# Fitting an antibody to a Paenibacillus DUF3892 protein

The starting design is an antibody Fv that sits across a helix of its target, a DUF3892 domain-containing protein from Paenibacillus, and reaches onto neighboring strands. Every structure and binding effect described here is computed, not measured.

Target sequence: MDANRVIAVRVGPPETAEHHITHFKMESRAEMTQYEMIVYVQATPKTYYTYAGEKKTYLEIGRTVERVPYVRTHSDSTPDNNLLNLPRF

Starting design: VH: QVQLVQSGAEVKKPGASVKVSCKASGYTISVHPINWMRQAPGQGLEWMGWILSRGSLKKYADKFQGRVTFTLDTSISTAYMELSRLRSDDTAVYYCARLDVYTNSFIYWGQGTLVTVSS VL: DVVMTQSPLSLPVTLGQPASISCRSSQSSKDSDGEDNLHWYLQKPGQSPQLLIYKASNRFSGVPDRFSGSGSGTDFTLKISRVEAEDVGVYYCMQSLEGTYTFGQGTKLEIK

The two are predicted to dock like this:
């Protein structure tokens, strides 16, 4: 239904961090690569989101220690793994 | 290598419209925002907005809302900017540029298209 | 509405001397990750703008090390340690946040 909601992820090796996510599945059934999601999240902040339980959390740009961008969830109290808790596809 | 090539210079009368093209090569145009800027003679750069065709997303700077339209033809890897109801103060060089997600800045620019609006 | 203010607007410099350009933003340039999204461009005569410095202090590939950027939040500086003839042109700061892009007015650098 919602083209802005992430419901599942595909994760590449070693599969231990959000920056290892390679693809996102949207509730609309669209698939997005990490690069595409970075572009969209950067261009339209506070638009793309997921649920951790009943808590809606928006996607934002994070960076590795090497300064490589990736997509993460924004949360005041949450560690960096909300996206990794989503189903795989 | 990424390259943006724009259409040639145009001369228009007040009240007309102009459509500037920006042809992309070296990447898939539909997945990267194309931004449009302009620069009046002797003046600074001014951002006009962007188009991102996946999901048909567009953003227009407030100053141009209602007069500018961005379109994209992915079959020929070309973005378009159309500005209507031209005035003499729309005389400028118009640029397209691709946003780079790693720097969050414009690395790749078109060569510019001079649009002259004169009566 | 973000306003970017550059100083000076005109900068005549003796060849081989340092130059400094200031940029002030009406709103913080920091994103949610704490990085400053403030960039510097040079537009040489007759050319499209080219990126010099991104995210306040990072030199873009191929930019000589005599160019440096500093600052944080709302106040930023571009420095050229020794001005060369090919540095002539107009320098712009630009803030890129929340899908919006705002340029400063430009600083015209000339050799006097």
């Amino acid at each position: 239904m919602d083209a802005n909601r992430v419901i599942a992820v595909r994760v590449g090796p070693p599969e231990t961090a959000e920056h290892h996510i390679t693809h996102f599945k949207m509730e609309s059934r669209a698939e997005m690569t990490q690069y595409e999601m970075i572009v969209y999240v950067q261009a339209t902040p506070k638009t793309y989101y997921t649920y951790a339980g009943e808590k809606k959390t928006y996607l934002e740009i994070g960076r590795t220690v090497e300064r490589v961008p990736y997509v993460r969830t924004h949360s005041d109290s949450t560690p960096d793994n909300n996206l990794l808790n989503l189903p795989r596809f | 290598q990424v390259q943006l090539v724009q259409s040639g210079a145009e001369v228009k009368k007040p009240g007309a419209s102009v459509k500037v093209s920006c042809k992309a090569s070296g990447y898939t145009i539909s997945v990267h925002p194309i931004n449009w800027m302009r620069q009046a003679p002797g003046q600074g750069l001014e951002w006009m907005g962007w188009i991102l065709s996946r999901g048909s997303l567009k953003k227009y700077a407030d100053k141009f809302q209602g007069r500018v339209t961005f379109t994209l033809d992915t079959s020929i890897s070309t973005a378009y900017m159309e500005l209507s109801r031209l005035r003499s103060d729309d005389t400028a060089v118009y640029y397209c540029a691709r946003l780079d997600v790693y720097t969050n800045s414009f690395i790749y620019w078109g060569q510019g298209t001079l649009v002259t609006v004169s009566s | 509405d973000v306003v970017m203010t550059q100083s000076p607007l005109s900068l005549p410099v003796t060849l081989g001397q340092p130059a400094s350009i200031s940029c002030r933003s009406s709103q913080s340039s920091k994103d949610s990750d704490g990085e400053d999204n403030l960039h510097w461009y040079l537009q040489k005569p007759g050319q499209s703008p080219q990126l010099l410095i991104y995210k306040a202090s990072n030199r873009f590939s191929g930019v000589p090390d005599r160019f440096s950027g500093s600052g944080s939040g709302t106040d930023f500086t571009l420095k050229i340690s020794r001005v060369e003839a090919e540095d002539v042109g107009v320098y712009y700061c630009m803030q890129s946040l929340e899908g919006t892009y705002t340029f400063g007015q430009g600083t015209k650098l000339e050799i006097k």

Binder residues are marked HC (heavy chain) or LC (light chain) and numbered sequentially along each chain; unmarked residues belong to the target.

The heavy chain covers the helix. HC Val101 rests against Tyr35, Ile38 and Val39, HC Leu52 and HC Leu57 meet Tyr40, and HC Arg54 forms a salt bridge with Glu36. On the strands, LC Asp31, LC Asp33 and LC Glu35 face a basic patch of Arg63, Arg67 and Arg72.

## 1. HC N104E

What happens when HC N104E puts an acid in CDR-H3? Predicted affinity increases, making this variant the running best.

The asparagine hydrogen-bonds to Gln42. Glutamate gives up that bond but stays against Gln42 and forms a salt bridge with Arg63, which also gains a hydrogen bond to the HC Tyr102 backbone. A longer, negative side chain seems well suited to reaching the basic patch.

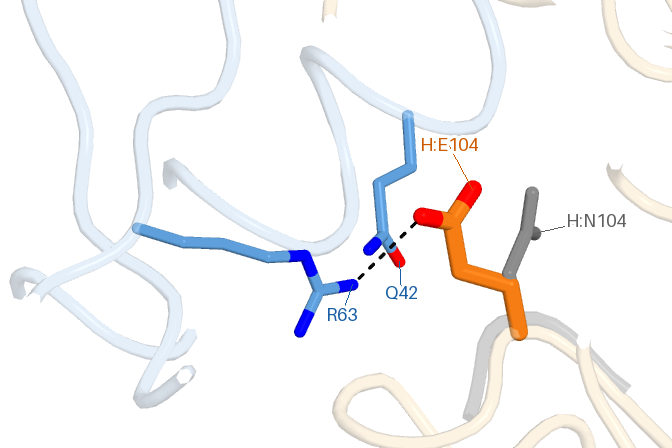
HC N104E beside Gln42 and Arg63, with the old side chain in gray, the new one in orange and target residues in blue. Each close-up shows one of several predicted models, with close polar atoms joined by dashes; some don't hold up in repeat predictions, and the text doesn't count them.

## 2. HC H32I and HC Y102E

How does the design respond to HC H32I with HC Y102E? It ranks far lower, and both are dropped.

HC His32 hydrogen-bonds to Tyr35, which an isoleucine side chain cannot do, and HC Tyr102 lies against Arg67 and Pro69. The variant cannot be placed reliably, so losing either interaction is only a possible cause.

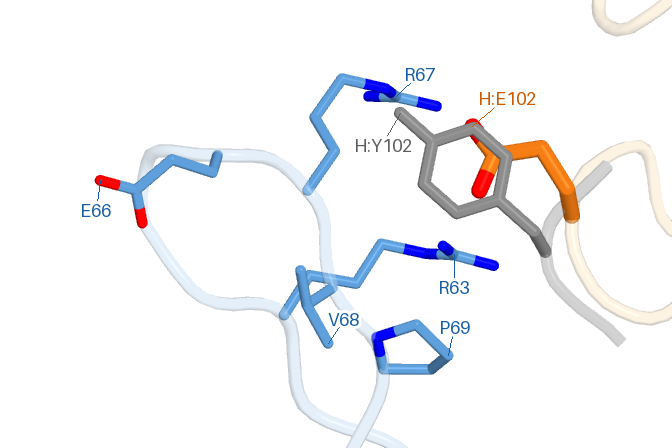
HC Y102E near Arg63, Glu66, Arg67 and Pro69.

## 3. LC G99S

What does a small side chain do in CDR-L3, as in LC G99S? It is expected to hurt, so glycine stays.

LC Gly99 only grazes Gln42 and Ala43. Serine might crowd this spot or alter the loop in its present surroundings, but there is no dependable structure to check.

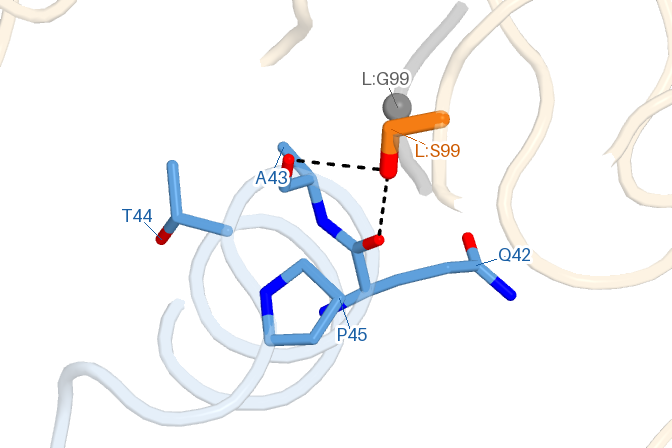
LC G99S beside the target stretch from Gln42 to Pro45.

## 4. HC V31I, HC R54N and HC L57V

Where do HC V31I, HC R54N and HC L57V take the design? Predicted affinity decreases, and the running best stands.

HC Val31 touches Glu36, HC Leu57 touches Tyr40, and HC Arg54 engages both. Asparagine cannot keep the salt bridge to Glu36, and valine may fall short of Tyr40, though the uncertain pose leaves the blame unassigned.

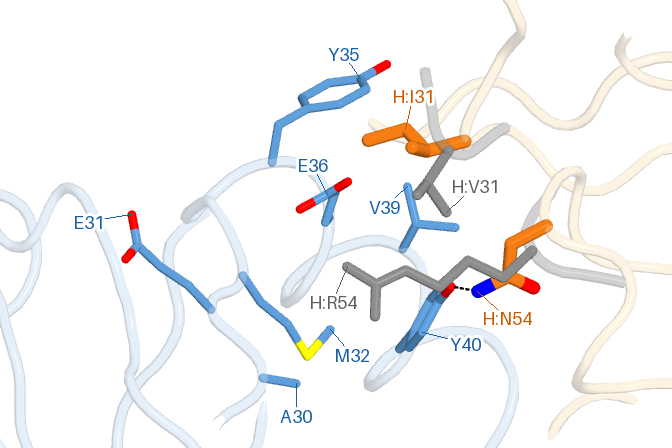
HC V31I and HC R54N near Glu31, Glu36, Val39 and Tyr40.

## 5. HC V31H, HC V101M and HC Y102D

What if HC V31H joins two CDR-H3 mutations, HC V101M and HC Y102D? The set is predicted to destabilize the complex greatly and is discarded.

HC Val101 fits against Tyr35 and Ile38, where methionine may be too long. Aspartate also removes the HC Tyr102 ring from beside Arg67 and Pro69. No trustworthy pose emerges, and the three effects cannot be separated.

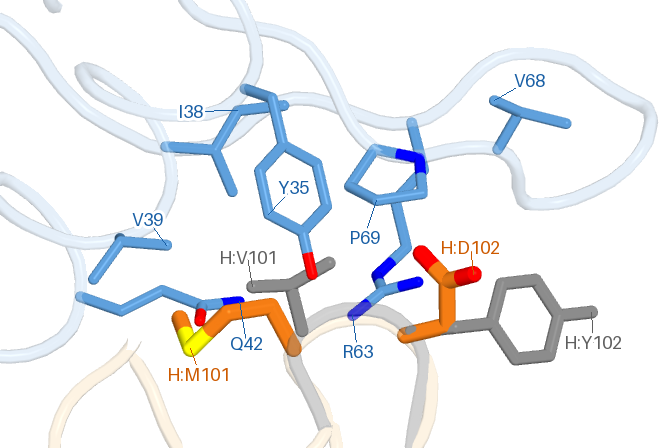
HC V101M and HC Y102D laid onto the earlier design's pose, near Tyr35, Ile38, Arg63 and Pro69.

## 6. HC V31K

And HC V31K on its own? Predicted affinity is about unchanged, so valine remains.

Valine leans on Glu36, and a lysine here might seem a natural partner for that acid. Yet it merely brushes Glu36 and Val39 without a salt bridge. Nearby opposite charges do not necessarily pair.

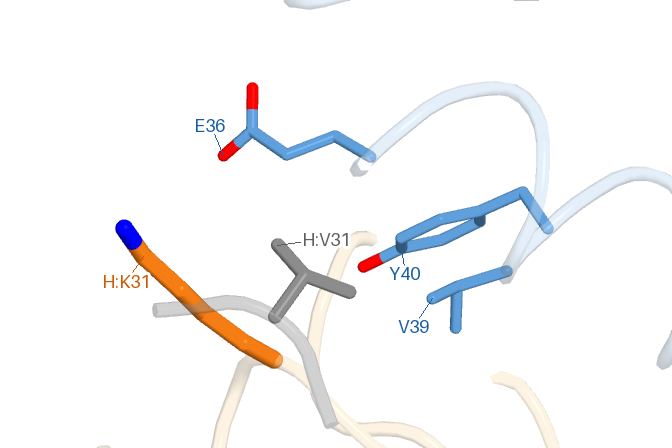
HC V31K beside Glu36, Val39 and Tyr40.

## 7. HC P33T, HC L52I and LC G99S

How does LC G99S fare in the company of HC P33T and HC L52I? This variant ranks higher, and all three are carried forward.

HC Ile52 touches Val39 as well as Tyr40, while HC Thr33 loosens the contact that proline makes with Val39. LC Ser99 rests on Ala43 and hydrogen-bonds to its backbone. Since that serine alone ranks lower, either its effect depends on the other mutations or they outweigh its cost.

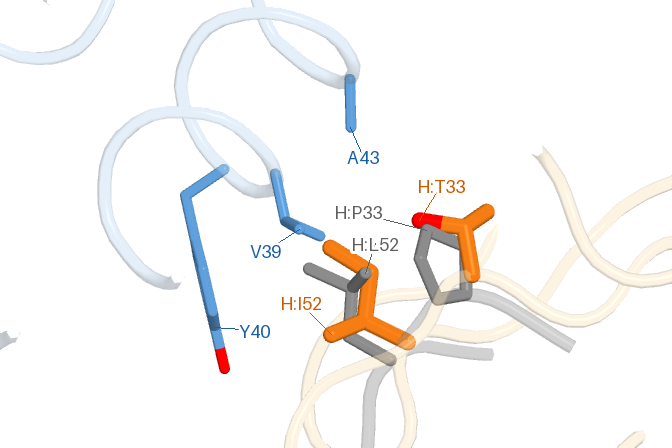
HC L52I and HC P33T beside Val39, Tyr40 and Ala43.

## 8. HC V101G

What follows when HC V101G removes a side chain from CDR-H3? Predicted affinity decreases sharply, and valine is retained.

HC Val101 nestles against Tyr35, Ile38 and Gln42, while its backbone hydrogen-bonds to Gln42 and Arg63. The variant has no reliable pose, but glycine probably both empties a hydrophobic contact and loosens the loop.

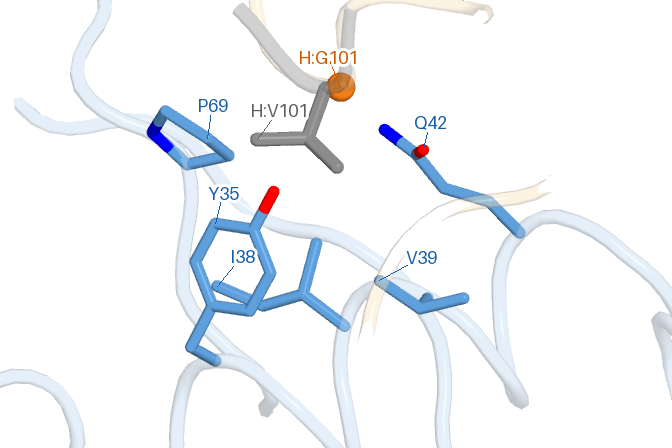
HC V101G laid onto the earlier design's pose, near Tyr35, Ile38, Val39 and Gln42.

## 9. HC V31K, HC E104N and HC F106L

What comes of combining HC V31K, HC E104N and HC F106L? They are expected to hurt badly, and none is kept.

The new contacts are uncertain, but asparagine cannot sustain the salt bridge to Arg63. HC Phe106 has no steady target contact and may instead support the loop. The lysine, neutral earlier, is a weaker suspect, although HC Val31 now touches Glu36, Val39 and Tyr40.

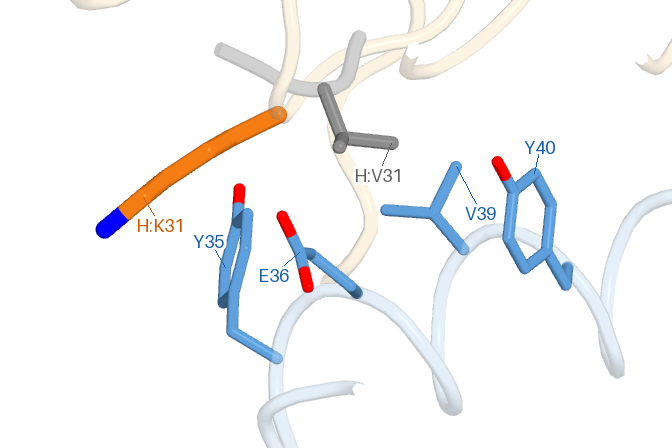
HC V31K near Tyr35, Glu36, Val39 and Tyr40.

## 10. HC S53T and LC Y101K

Which way do HC S53T and LC Y101K move the design? They are predicted to stabilize the complex, and both join the running best.

Neither position holds a steady target contact before or after. Elsewhere, HC Trp50 gains contact with Thr44 and LC Ser99 stops resting on Ala43. An indirect effect on loop shape is possible, but the contacts do not explain the gain.

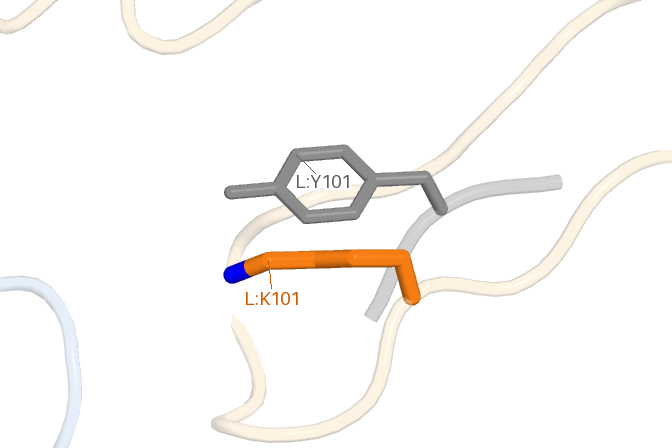
LC Y101K, with no target residue close enough to be drawn.

## 11. HC R54H and HC E104K

What about changing charges with HC R54H and HC E104K? The variant ranks far lower and is set aside.

HC His54 loses the salt bridge to Glu36 and only skims Tyr40. HC Lys104 still lies against Gln42 but cannot pair with Arg63, and may repel it. Both lost bridges plausibly contribute.

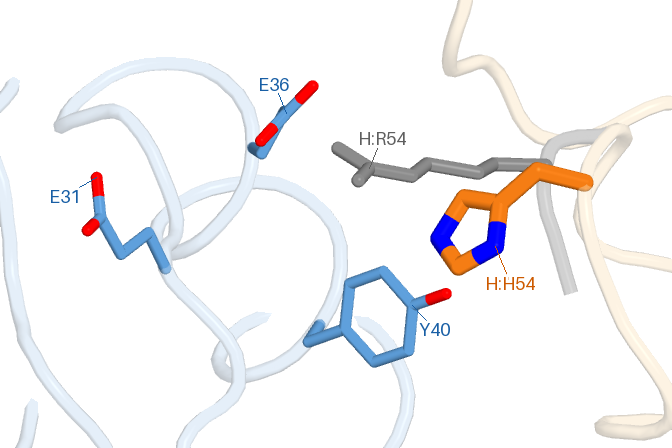
HC R54H near Glu31, Glu36 and Tyr40.

## 12. HC L57T and HC Y102S

How do the small hydroxyl side chains of HC L57T and HC Y102S perform? They are expected to hurt, leaving the running best as it is.

HC Thr57 still touches Tyr40, and HC Ser102 keeps the backbone hydrogen bond to Arg63. The contacts therefore offer no clear explanation, though the smaller side chains may bury less surface.

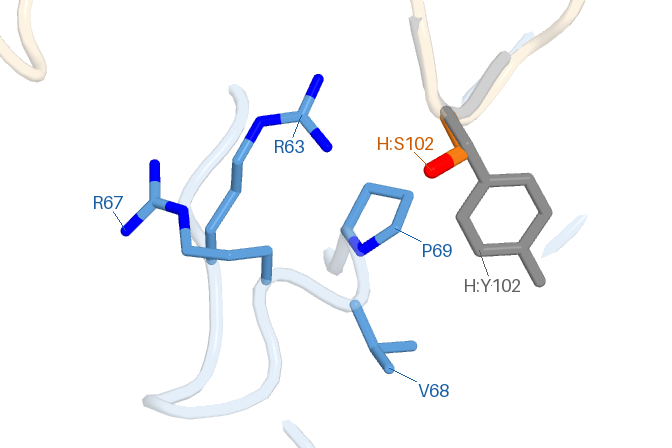
HC Y102S near Arg63, Arg67, Val68 and Pro69.

## 13. HC G55D and LC K30L

What results from pairing HC G55D with LC K30L? Predicted affinity increases, and this becomes the running best.

Where glycine hardly reaches Tyr40, HC Asp55 lies against it, hydrogen-bonds to it and forms a salt bridge with Arg29. LC position 30 has no steady target contact either way, but its loop changes partners: LC Ser32 gains hydrogen bonds to the Ile61 backbone and Arg72, while LC Asp33 loses its bridge to Arg72. The aspartate offers the more direct explanation, but neither mutation is tested alone.

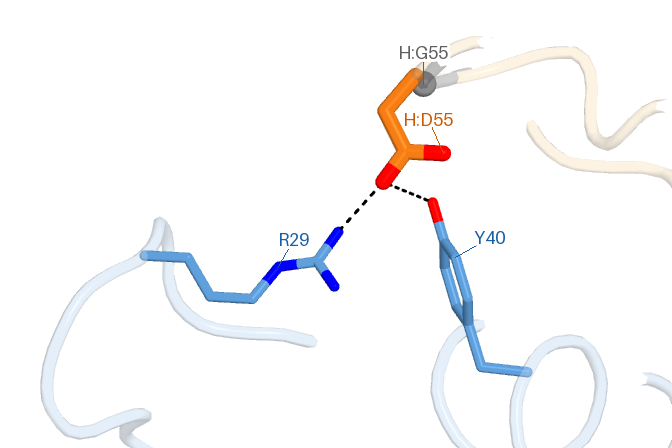
HC G55D beside Arg29 and Tyr40.

## 14. HC E104N

What does HC E104N do by itself in this background? It is predicted to destabilize the complex, so glutamate stays.

Asparagine keeps the Gln42 contact but loses the salt bridge to Arg63. LC Asp33 also switches from Arg63 to Arg67, and LC Ser32 lets go of Glu60 and Ile61. As in the first variant, the comparison favors the acid, probably for its pairing with Arg63.

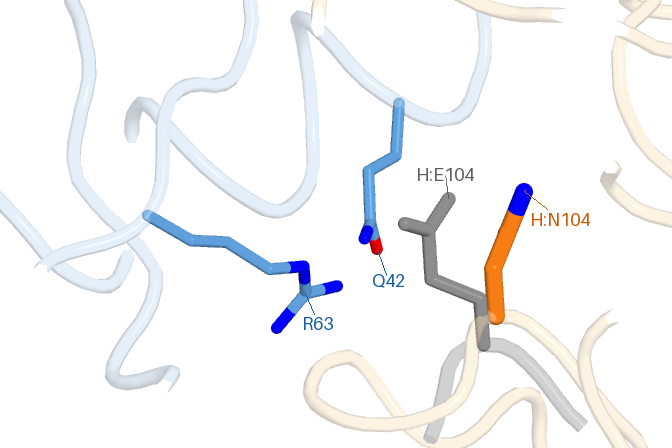
HC E104N beside Gln42 and Arg63.

## 15. HC T33P and HC Y102V

Where does HC T33P land when combined with HC Y102V? The variant ranks lower, and neither is adopted.

HC Pro33 regains firm contact with Val39, and HC Val102 touches Pro69 while keeping the backbone bond to Arg63. However, LC Ser32 loses Glu60 and Ile61, and LC Asp33 no longer leans on Arg63, though it gains a bridge to Arg67. These light-chain losses may outweigh the gains.

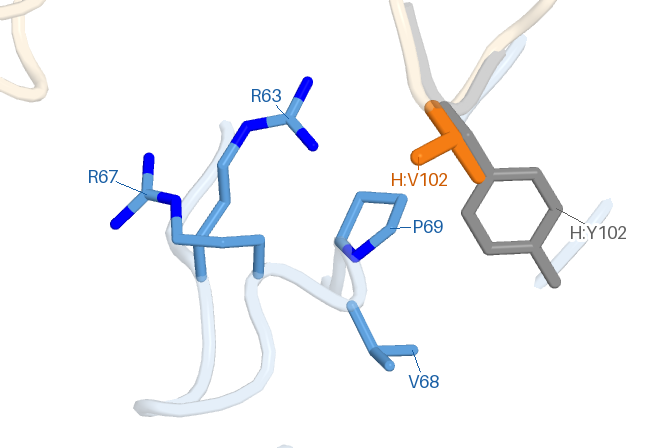
HC Y102V near Arg63, Arg67, Val68 and Pro69.

## What this target wants from a binder

The overall best is variant 13, which ranks far higher than the start, with a moderately confident predicted interface. It carries HC P33T, L52I, S53T, G55D and N104E, together with LC K30L, G99S and Y101K.

Final design: VH: QVQLVQSGAEVKKPGASVKVSCKASGYTISVHTINWMRQAPGQGLEWMGWIITRDSLKKYADKFQGRVTFTLDTSISTAYMELSRLRSDDTAVYYCARLDVYTESFIYWGQGTLVTVSS VL: DVVMTQSPLSLPVTLGQPASISCRSSQSSLDSDGEDNLHWYLQKPGQSPQLLIYKASNRFSGVPDRFSGSGSGTDFTLKISRVEAEDVGVYYCMQSLESTKTFGQGTKLEIK

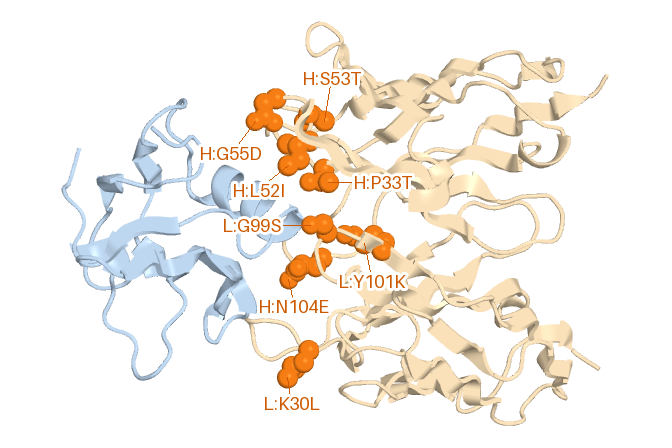
The whole final complex, with the target in pale blue, the binder in pale orange and side chains that differ from the start as orange spheres.

The predictions favor hydrophobic cover for the helix: a compact valine at HC 101 against Tyr35 and Ile38, aliphatic side chains at HC 52 and HC 57 against Tyr40, and HC Trp50 over Ala43 and Thr44.

Around that core, they favor matched charges. The best-supported choice is glutamate at HC 104, facing Arg63. Combined mutations also point to arginine at HC 54 for Glu36 and aspartate at HC 55 for Arg29 and Tyr40. In the modelled complex, LC Asp33 and LC Glu35 meet Arg63 and Arg67, while LC Ser32 and LC Ser99 hydrogen-bond to the target backbone.

Lysine at HC 31 brings no predicted gain, and serine at LC 99 is favored only alongside other mutations. Every variant replacing HC Tyr102 ranks lower, though none isolates it. Above all, the predictions argue against stripping the side chain from HC 101 or giving up the salt bridges to Arg63 and Glu36.